# Replacements in a minibinder against a putative homoserine dehydrogenase

The target was a bacterial putative homoserine dehydrogenase.

Target sequence: MASAGLRREATGAATGWRGDVVATAKRALRAGEVLDGEGGYTVYGKLMPAAASLAGGYLPLGLAHKVRLKRDIADGRPVGWNDVEFDARSEAVQFRREMEAAFR

Starting binder and first baseline: SSLMERLRRRLRRVAERQGASPENFELVMEKLADFFERNPGFAAQAIPEHYNLRFGEGPGELVIDPIPPSELQ

Backbone model:
Amino acid sequence: MASAGLRREATGAATGWRGDVVATAKRALRAGEVLDGEGGYTVYGKLMPAAASLAGGYLPLGLAHKVRLKRDIADGRPVGWNDVEFDARSEAVQFRREMEAAFR
Amino acid sequence: SSLMERLRRRLRRVAERQGASPENFELVMEKLADFFERNPGFAAQAIPEHYNLRFGEGPGELVIDPIPPSELQ
């Protein structure tokens, strides 16, 4: 499958994963804070192209709860997988990480 | 009507208020439909009326902002 990566990306734009909703700091957050996800005190969702979310390694809003920040996050900055302590054994986390791998 | 039709109507009102271009509105709807297809658990509730919705600064960006229960009153 020559040049599959580029053709997959074009086909992906037509039939693939297009949009992602990522957790984004709604105020300056400090290391040690526990995110509350859709509880609304710490993060909001930002819809963006899925390719941008994958490239940035961003944490989906739906998984941004009961996770502890490892470092400060500025107001308006997306939260990444590398910014949080998360339970890698969670079925929801595993399913999402498998989807990310399938579209990388 | 479907979930996506209800959401389209709601977001059209937001786009009108915010002055979002028709092109940007359609980009948002396209990405949102794809997101719900891949995240059916999220879509099952629809975006609740108490979530603030705003078009973002970039093309096709939408802010989906849950309002804390303490701030609903």
């Amino acid at each position: 499958m020559a040049s599959a990566g580029l053709r997959r990306e074009a086909t992906g734009a037509a039939t693939g994963w297009r949009g992602d909703v990522v957790a984004t700091a709604k105020r300056a957050l400090r290391a040690g804070e526990v995110l509350d996800g859709e509880g609304g005190y710490t993060v909001y969702g930002k819809l963006m192209p899925a390719a941008a979310s994958l490239a940035g390694g961003y944490l989906p809003l739906g998984l941004a709860h009961k996770v502890r920040l490892k470092r400060d996050i500025a107001d308006g900055r997306p939260v990444g997988w590398n910014d949080v302590e998360f339970d890698a054994r969670s079925e929801a986390v595993q399913f999402r990480r498998e989807m990310e791998a399938a579209f990388r | 009507s479907s979930l996506m039709e209800r959401l389209r109507r709601r977001l059209r009102r937001v786009a009108e208020r915010q002055g979002a271009s028709p092109e940007n509105f359609e980009l948002v709807m396209e990405k949102l439909a794809d997101f719900f297809e891949r995240n059916p658990g999220f879509a099952a509730q629809a975006i609740p009326e108490h979530y603030n919705l705003r078009f973002g600064e970039g093309p096709g960006e939408l802010v989906i902002d849950p309002i804390p229960p303490s701030e609903l009153q």

All structures and outcomes here were computed, and none was measured experimentally.

## V28K and F35I

The binder carrying V28K and F35I was predicted to underperform the baseline by far. Binder V28 had grazed target L47, while F35 had rested against target G19, D20 and V21. The variant could not be placed reliably, so its contacts offered no explanation.

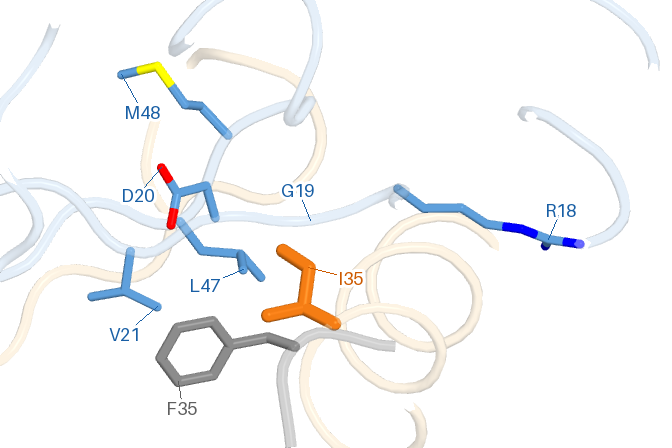
F35I overlaid on the baseline pose by target R18, G19, D20, V21, L47 and M48, with the old side chain gray, the new orange and target residues blue. Throughout, dashed lines are the polar contacts of just the one model drawn; the text goes by what most predictions agree on, which may be fewer bonds.

## E30S and R38L

With E30S and R38L, predicted binding suffered greatly. Serine lost the salt bridge to target R18. Leucine still touched target W17 but gave up arginine's contact with F103 and its hydrogen bond to the G16 backbone. Either polar loss could have mattered.

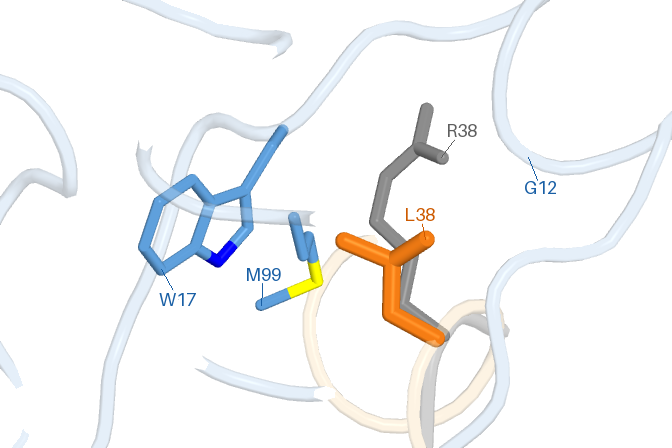
R38L near target G12, W17 and M99, with the old binder overlaid on the new pose.

## K31L and F35V

The K31L/F35V variant engaged the target far more strongly than the baseline in the prediction. Leucine kept lysine's contacts with target G19, L47 and P49 and added R18 and M48, plausibly suiting this largely nonpolar patch. Valine retained target G19, D20 and V21. Elsewhere, binder E61 gained a salt bridge to target K46, while binder P66 lost its hold on target K26, E38 and Y44. Neither replacement could be credited alone, and both were carried into the new baseline.

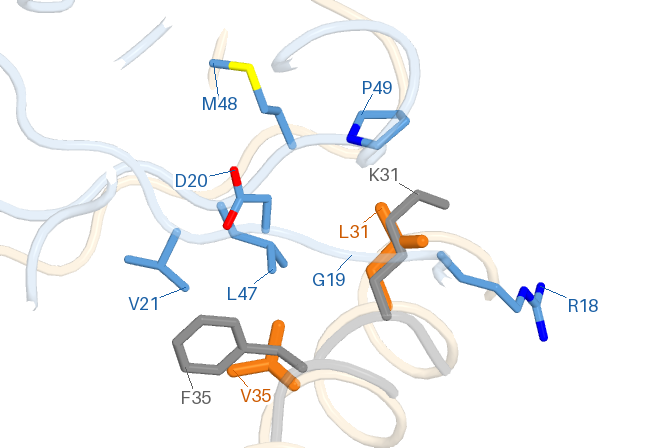
K31L and F35V against target R18 to V21 and L47 to P49.

## E61Q and D65N

The E61Q/D65N variant was predicted to perform on par with the baseline, which was kept. Glutamine lost the salt bridge to target K46, and asparagine lay against target Y44 as aspartate had. Neither negative charge appeared essential.

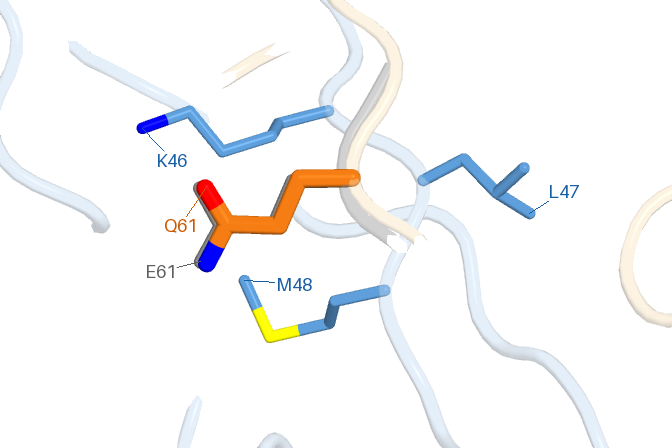
E61Q beside target K46, L47 and M48.

## G60W and L62V

As modelled, the G60W/L62V variant seemed to bind far less strongly than the baseline. Tryptophan pressed on target M48 and P49, which glycine had only skimmed, and binder L31 lost contact with M48. Valine preserved the packing and backbone hydrogen bond with target L47. The binder loop may have needed glycine's flexibility, or valine may have been too short.

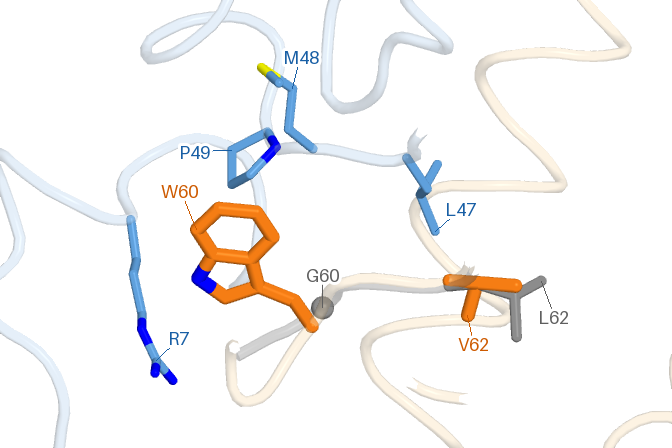
G60W and L62V near target R7, L47, M48 and P49, with the old binder overlaid on the new pose.

## P59V and I64K

The binder carrying P59V and I64K fell far below the baseline in predicted binding. Position 59 remained marginally in touch with target P49. Lysine kept the backbone hydrogen bond to target G45 and added a salt bridge to target E38, while binder D65 left target Y44. The new bridge perhaps failed to repay the cost of drawing a charge out of water.

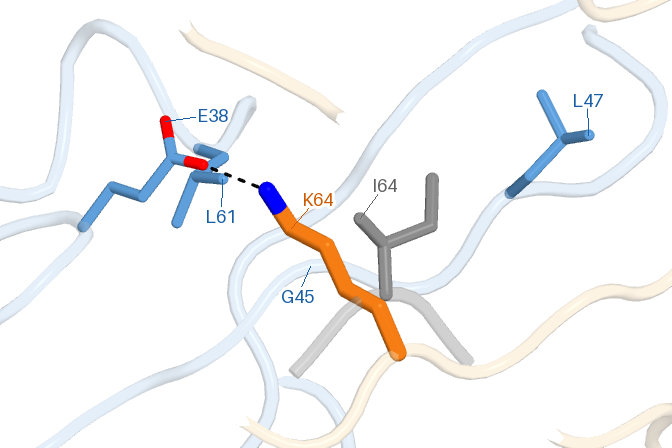
I64K among target E38, G45, L47 and L61.

## L32I and V63I

With L32I and V63I, computed binding was essentially unaffected, and the baseline stood. The isoleucines met target L47 and Y44, respectively, as their predecessors had, consistent with both sites accepting similar hydrophobic shapes.

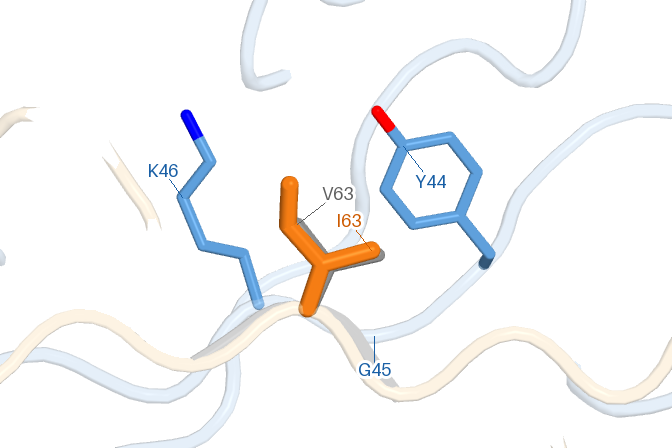
V63I beside target Y44, G45 and K46.

## L32D and F42N

The L32D/F42N variant was predicted to engage the target far less strongly than the baseline. Binder L32 had leaned on target L47, and F42 had brushed target E38. No dependable arrangement emerged for the variant. A carboxylate facing hydrophobic L47 was a plausible cause, though not separable from the loss of the ring.

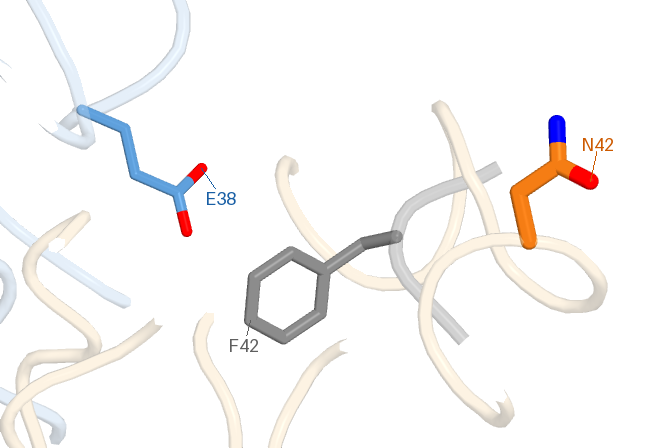
F42N overlaid on the baseline pose near target E38.

## D34Y and F42H

The D34Y/F42H variant performed about level with the baseline in the prediction and was not retained. Tyrosine traded aspartate's hydrogen bonds to the target R18 and G19 backbone for one to G16, and lay along W17, R18 and G19. That may have offset packing lost by binder L31 and V35. Histidine made no lasting contact where phenylalanine had grazed target E38.

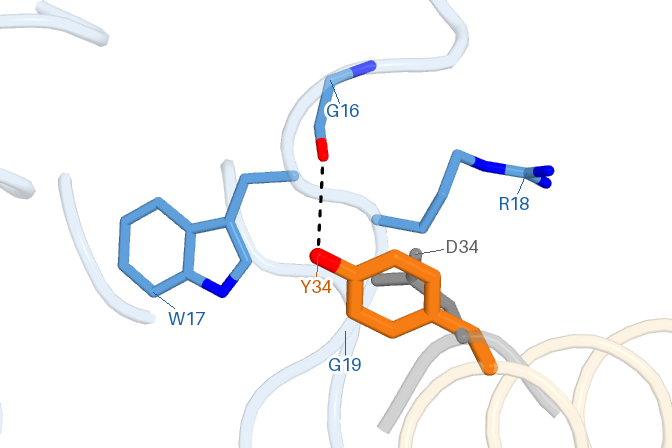
D34Y along target G16, W17, R18 and G19.

## V28F and D65A

In the model, the V28F/D65A variant appeared to bind far more weakly than the baseline. Position 28 still only skimmed target L47, and position 65 still met target Y44. The contacts left the drop unexplained.

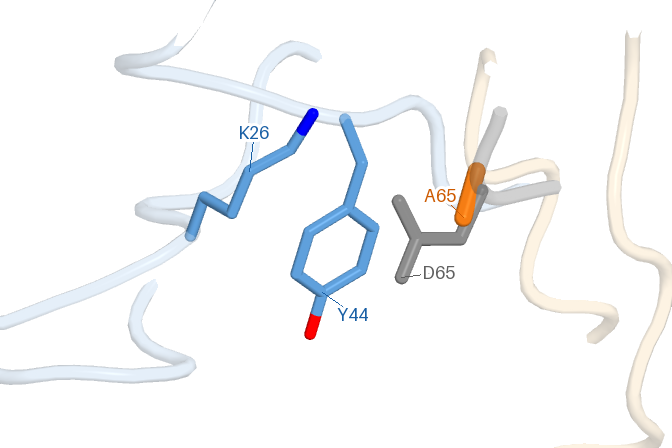
D65A near target K26 and Y44.

## G60Y and V63Y

The binder carrying G60Y and V63Y was computed to underperform the baseline severely. Binder Y60 settled on target P49, which glycine had barely reached, and Y63 added target K46 to the existing Y44 contact. As with G60W, extra packing accompanied a loss, suggesting that glycine served the loop's shape.

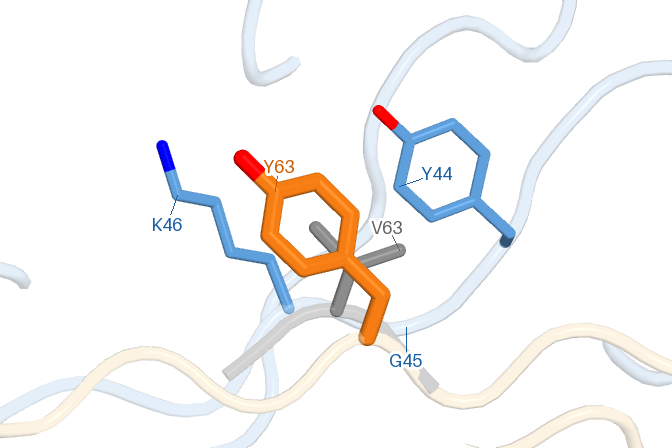
V63Y beside target Y44, G45 and K46.

## E61I and V63T

With E61I and V63T, predicted binding hardly changed, and neither was kept. Isoleucine replaced the salt bridge with packing against target K46 and M48, possibly an even exchange. Threonine, branched like valine, stayed on target Y44.

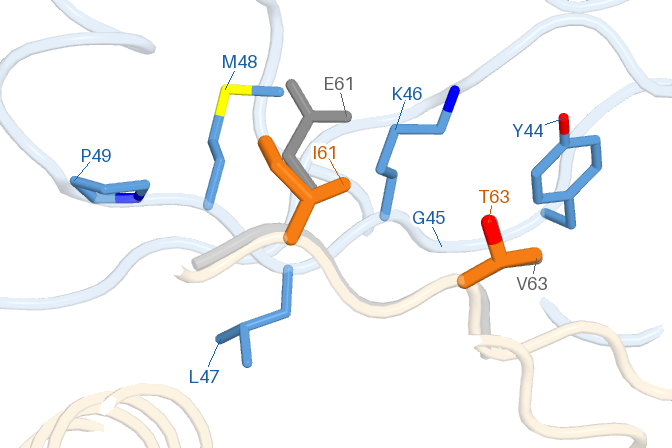
E61I and V63T along target Y44 to P49.

## L31S and F42Y

The L31S/F42Y variant was modelled as engaging the target about as strongly as the baseline, which remained. Serine kept only target L47 from leucine's broad patch, although binder L27 reached target P49. Tyrosine, like phenylalanine, scarcely met target E38. Either both replacements were tolerated or their effects cancelled.

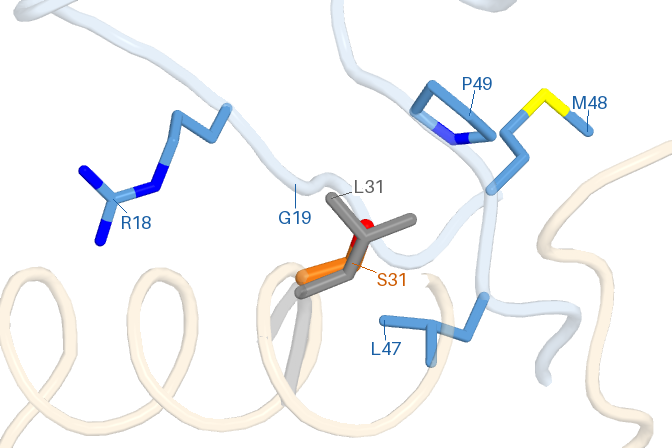
L31S facing target R18, G19, L47, M48 and P49.

## L31H and G60A

The L31H/G60A variant was predicted to perform worse than the baseline. Histidine held leucine's contacts except target M48, and alanine rested more fully on target P49 than glycine had. A more polar side chain or a stiffer loop could have been responsible.

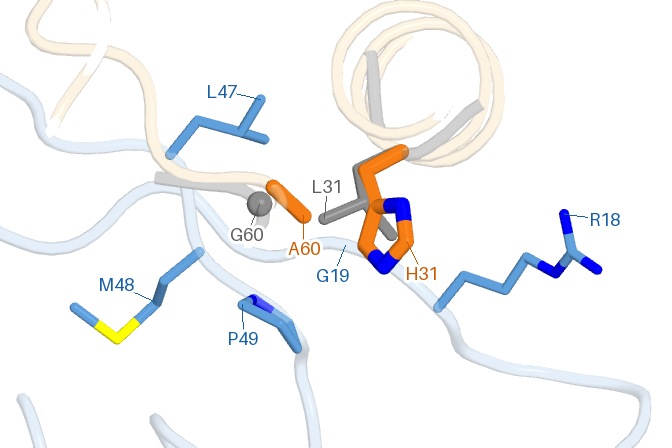
L31H and G60A near target R18, G19 and L47 to P49.

## V28L and E61A

By prediction, the V28L/E61A variant seemed to bind far less strongly than the baseline. Leucine made firmer contact with target L47, while alanine lost the salt bridge to target K46. Other variants had shed that bridge harmlessly, so suspicion fell on enlarging binder V28, although this was never tested alone.

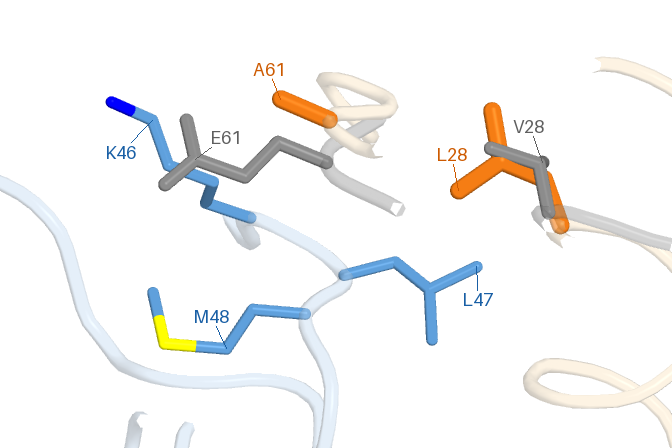
V28L and E61A by target K46, L47 and M48.

## L31Y and E61M

The binder carrying L31Y and E61M underperformed the baseline in computed binding. Tyrosine reached the same target residues as leucine, while methionine exchanged the bridge to target K46 for packing on M48 and P49. The ring may have fitted less comfortably, but the contacts did not settle this.

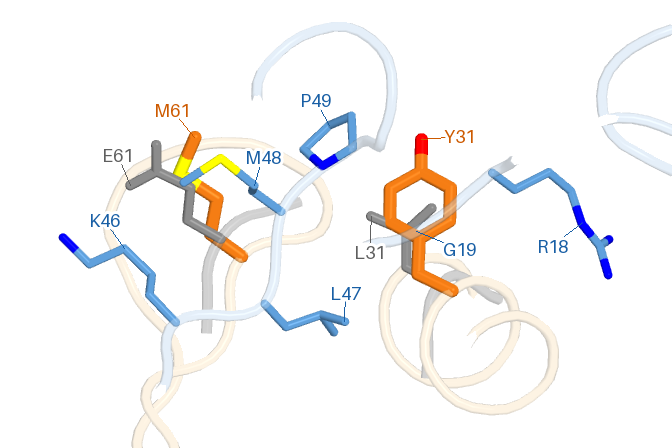
L31Y and E61M against target R18, G19 and K46 to P49.

## R38L and E61D

With R38L and E61D, modelled binding suffered heavily. Aspartate preserved the salt bridge to target K46. Leucine stayed on target W17 but could not donate arginine's hydrogen bond to the G16 backbone. Both R38L variants shared that loss, making it the likelier cause.

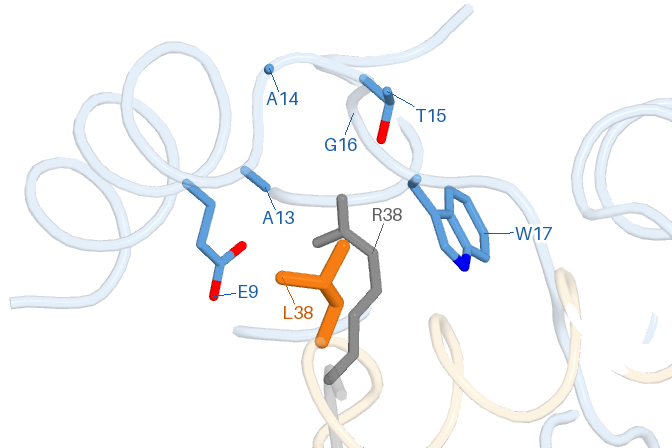
R38L near target E9 and A13 to W17.

## E61M and V63L

The E61M/V63L variant was predicted to engage the target about as strongly as the baseline and was not adopted. Methionine gave up the salt bridge and touched target M48, while leucine kept target Y44 and added K46. This tolerance of methionine hinted that L31Y had caused the earlier L31Y/E61M decline.

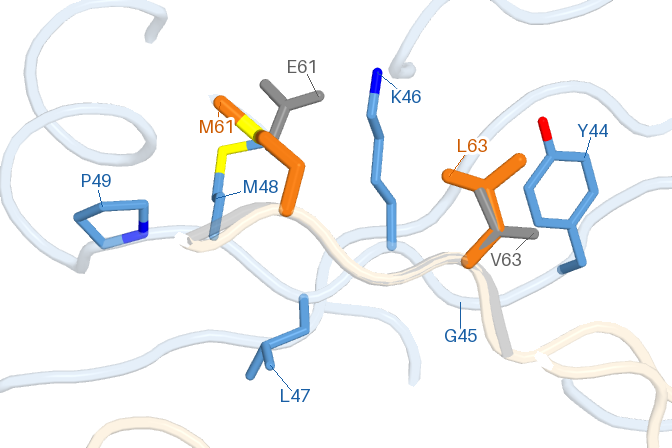
E61M and V63L along target Y44 to P49.

## F42Y and A46F

The F42Y/A46F variant was predicted to perform better than the baseline, and both replacements were kept. Where phenylalanine had only brushed target E38, tyrosine packed against it and formed a hydrogen bond, as its hydroxyl allows. Binder Y51 and P66 also gained packing there. Binder position 46 had no persistent target contact before or after. Since F42Y had made no such bond alongside L31S, A46F may have helped indirectly.

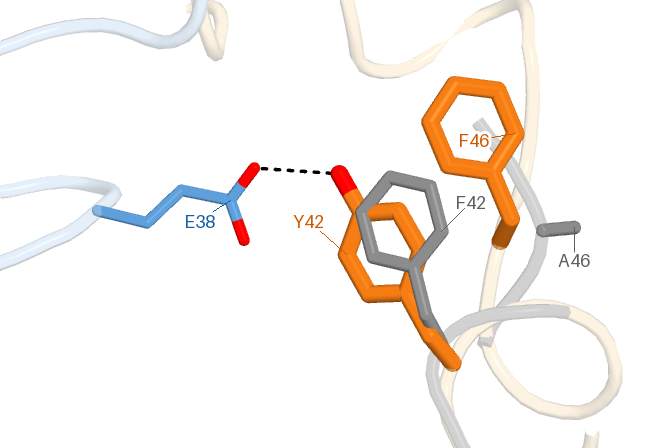
F42Y and A46F with target E38.

## What the predictions favored

The best design carried K31L, F35V, F42Y and A46F. It had a confidently modelled interface and far better predicted binding than the start.

Final sequence: SSLMERLRRRLRRVAERQGASPENFELVMELLADVFERNPGYAAQFIPEHYNLRFGEGPGELVIDPIPPSELQ

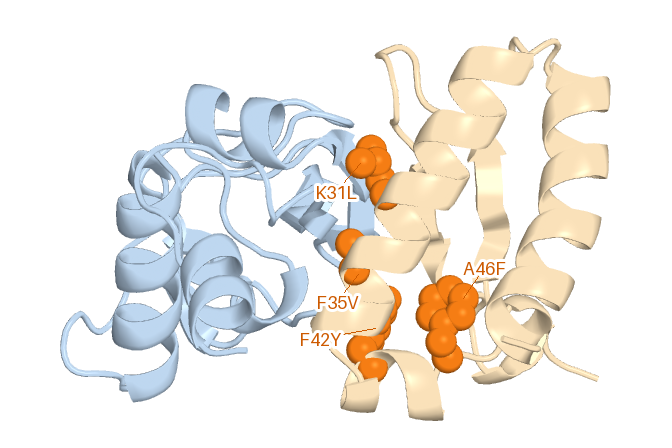
The final complex, with the target pale blue, the binder pale orange and side chains differing from the start as orange spheres.

The predictions favored a binder strand pairing its backbone with target L47 and G45 through hydrophobic L62 and I64. On the binder helix, nonpolar L31, L32 and V35 covered the target patch around G19, V21 and L47, while E30 bridged to target R18, and D34 and R38 hydrogen-bonded to the target backbone. Binder Y42, accompanied by F46, supplied a hydrogen bond to target E38.

Binder positions 61 and 63 accepted several polar or aliphatic side chains. Subject to the caution that replacements were always paired, the predictions favored keeping binder V28 and G60 small, avoiding charge at 32 and 64 and rings at 31, and preserving arginine at 38.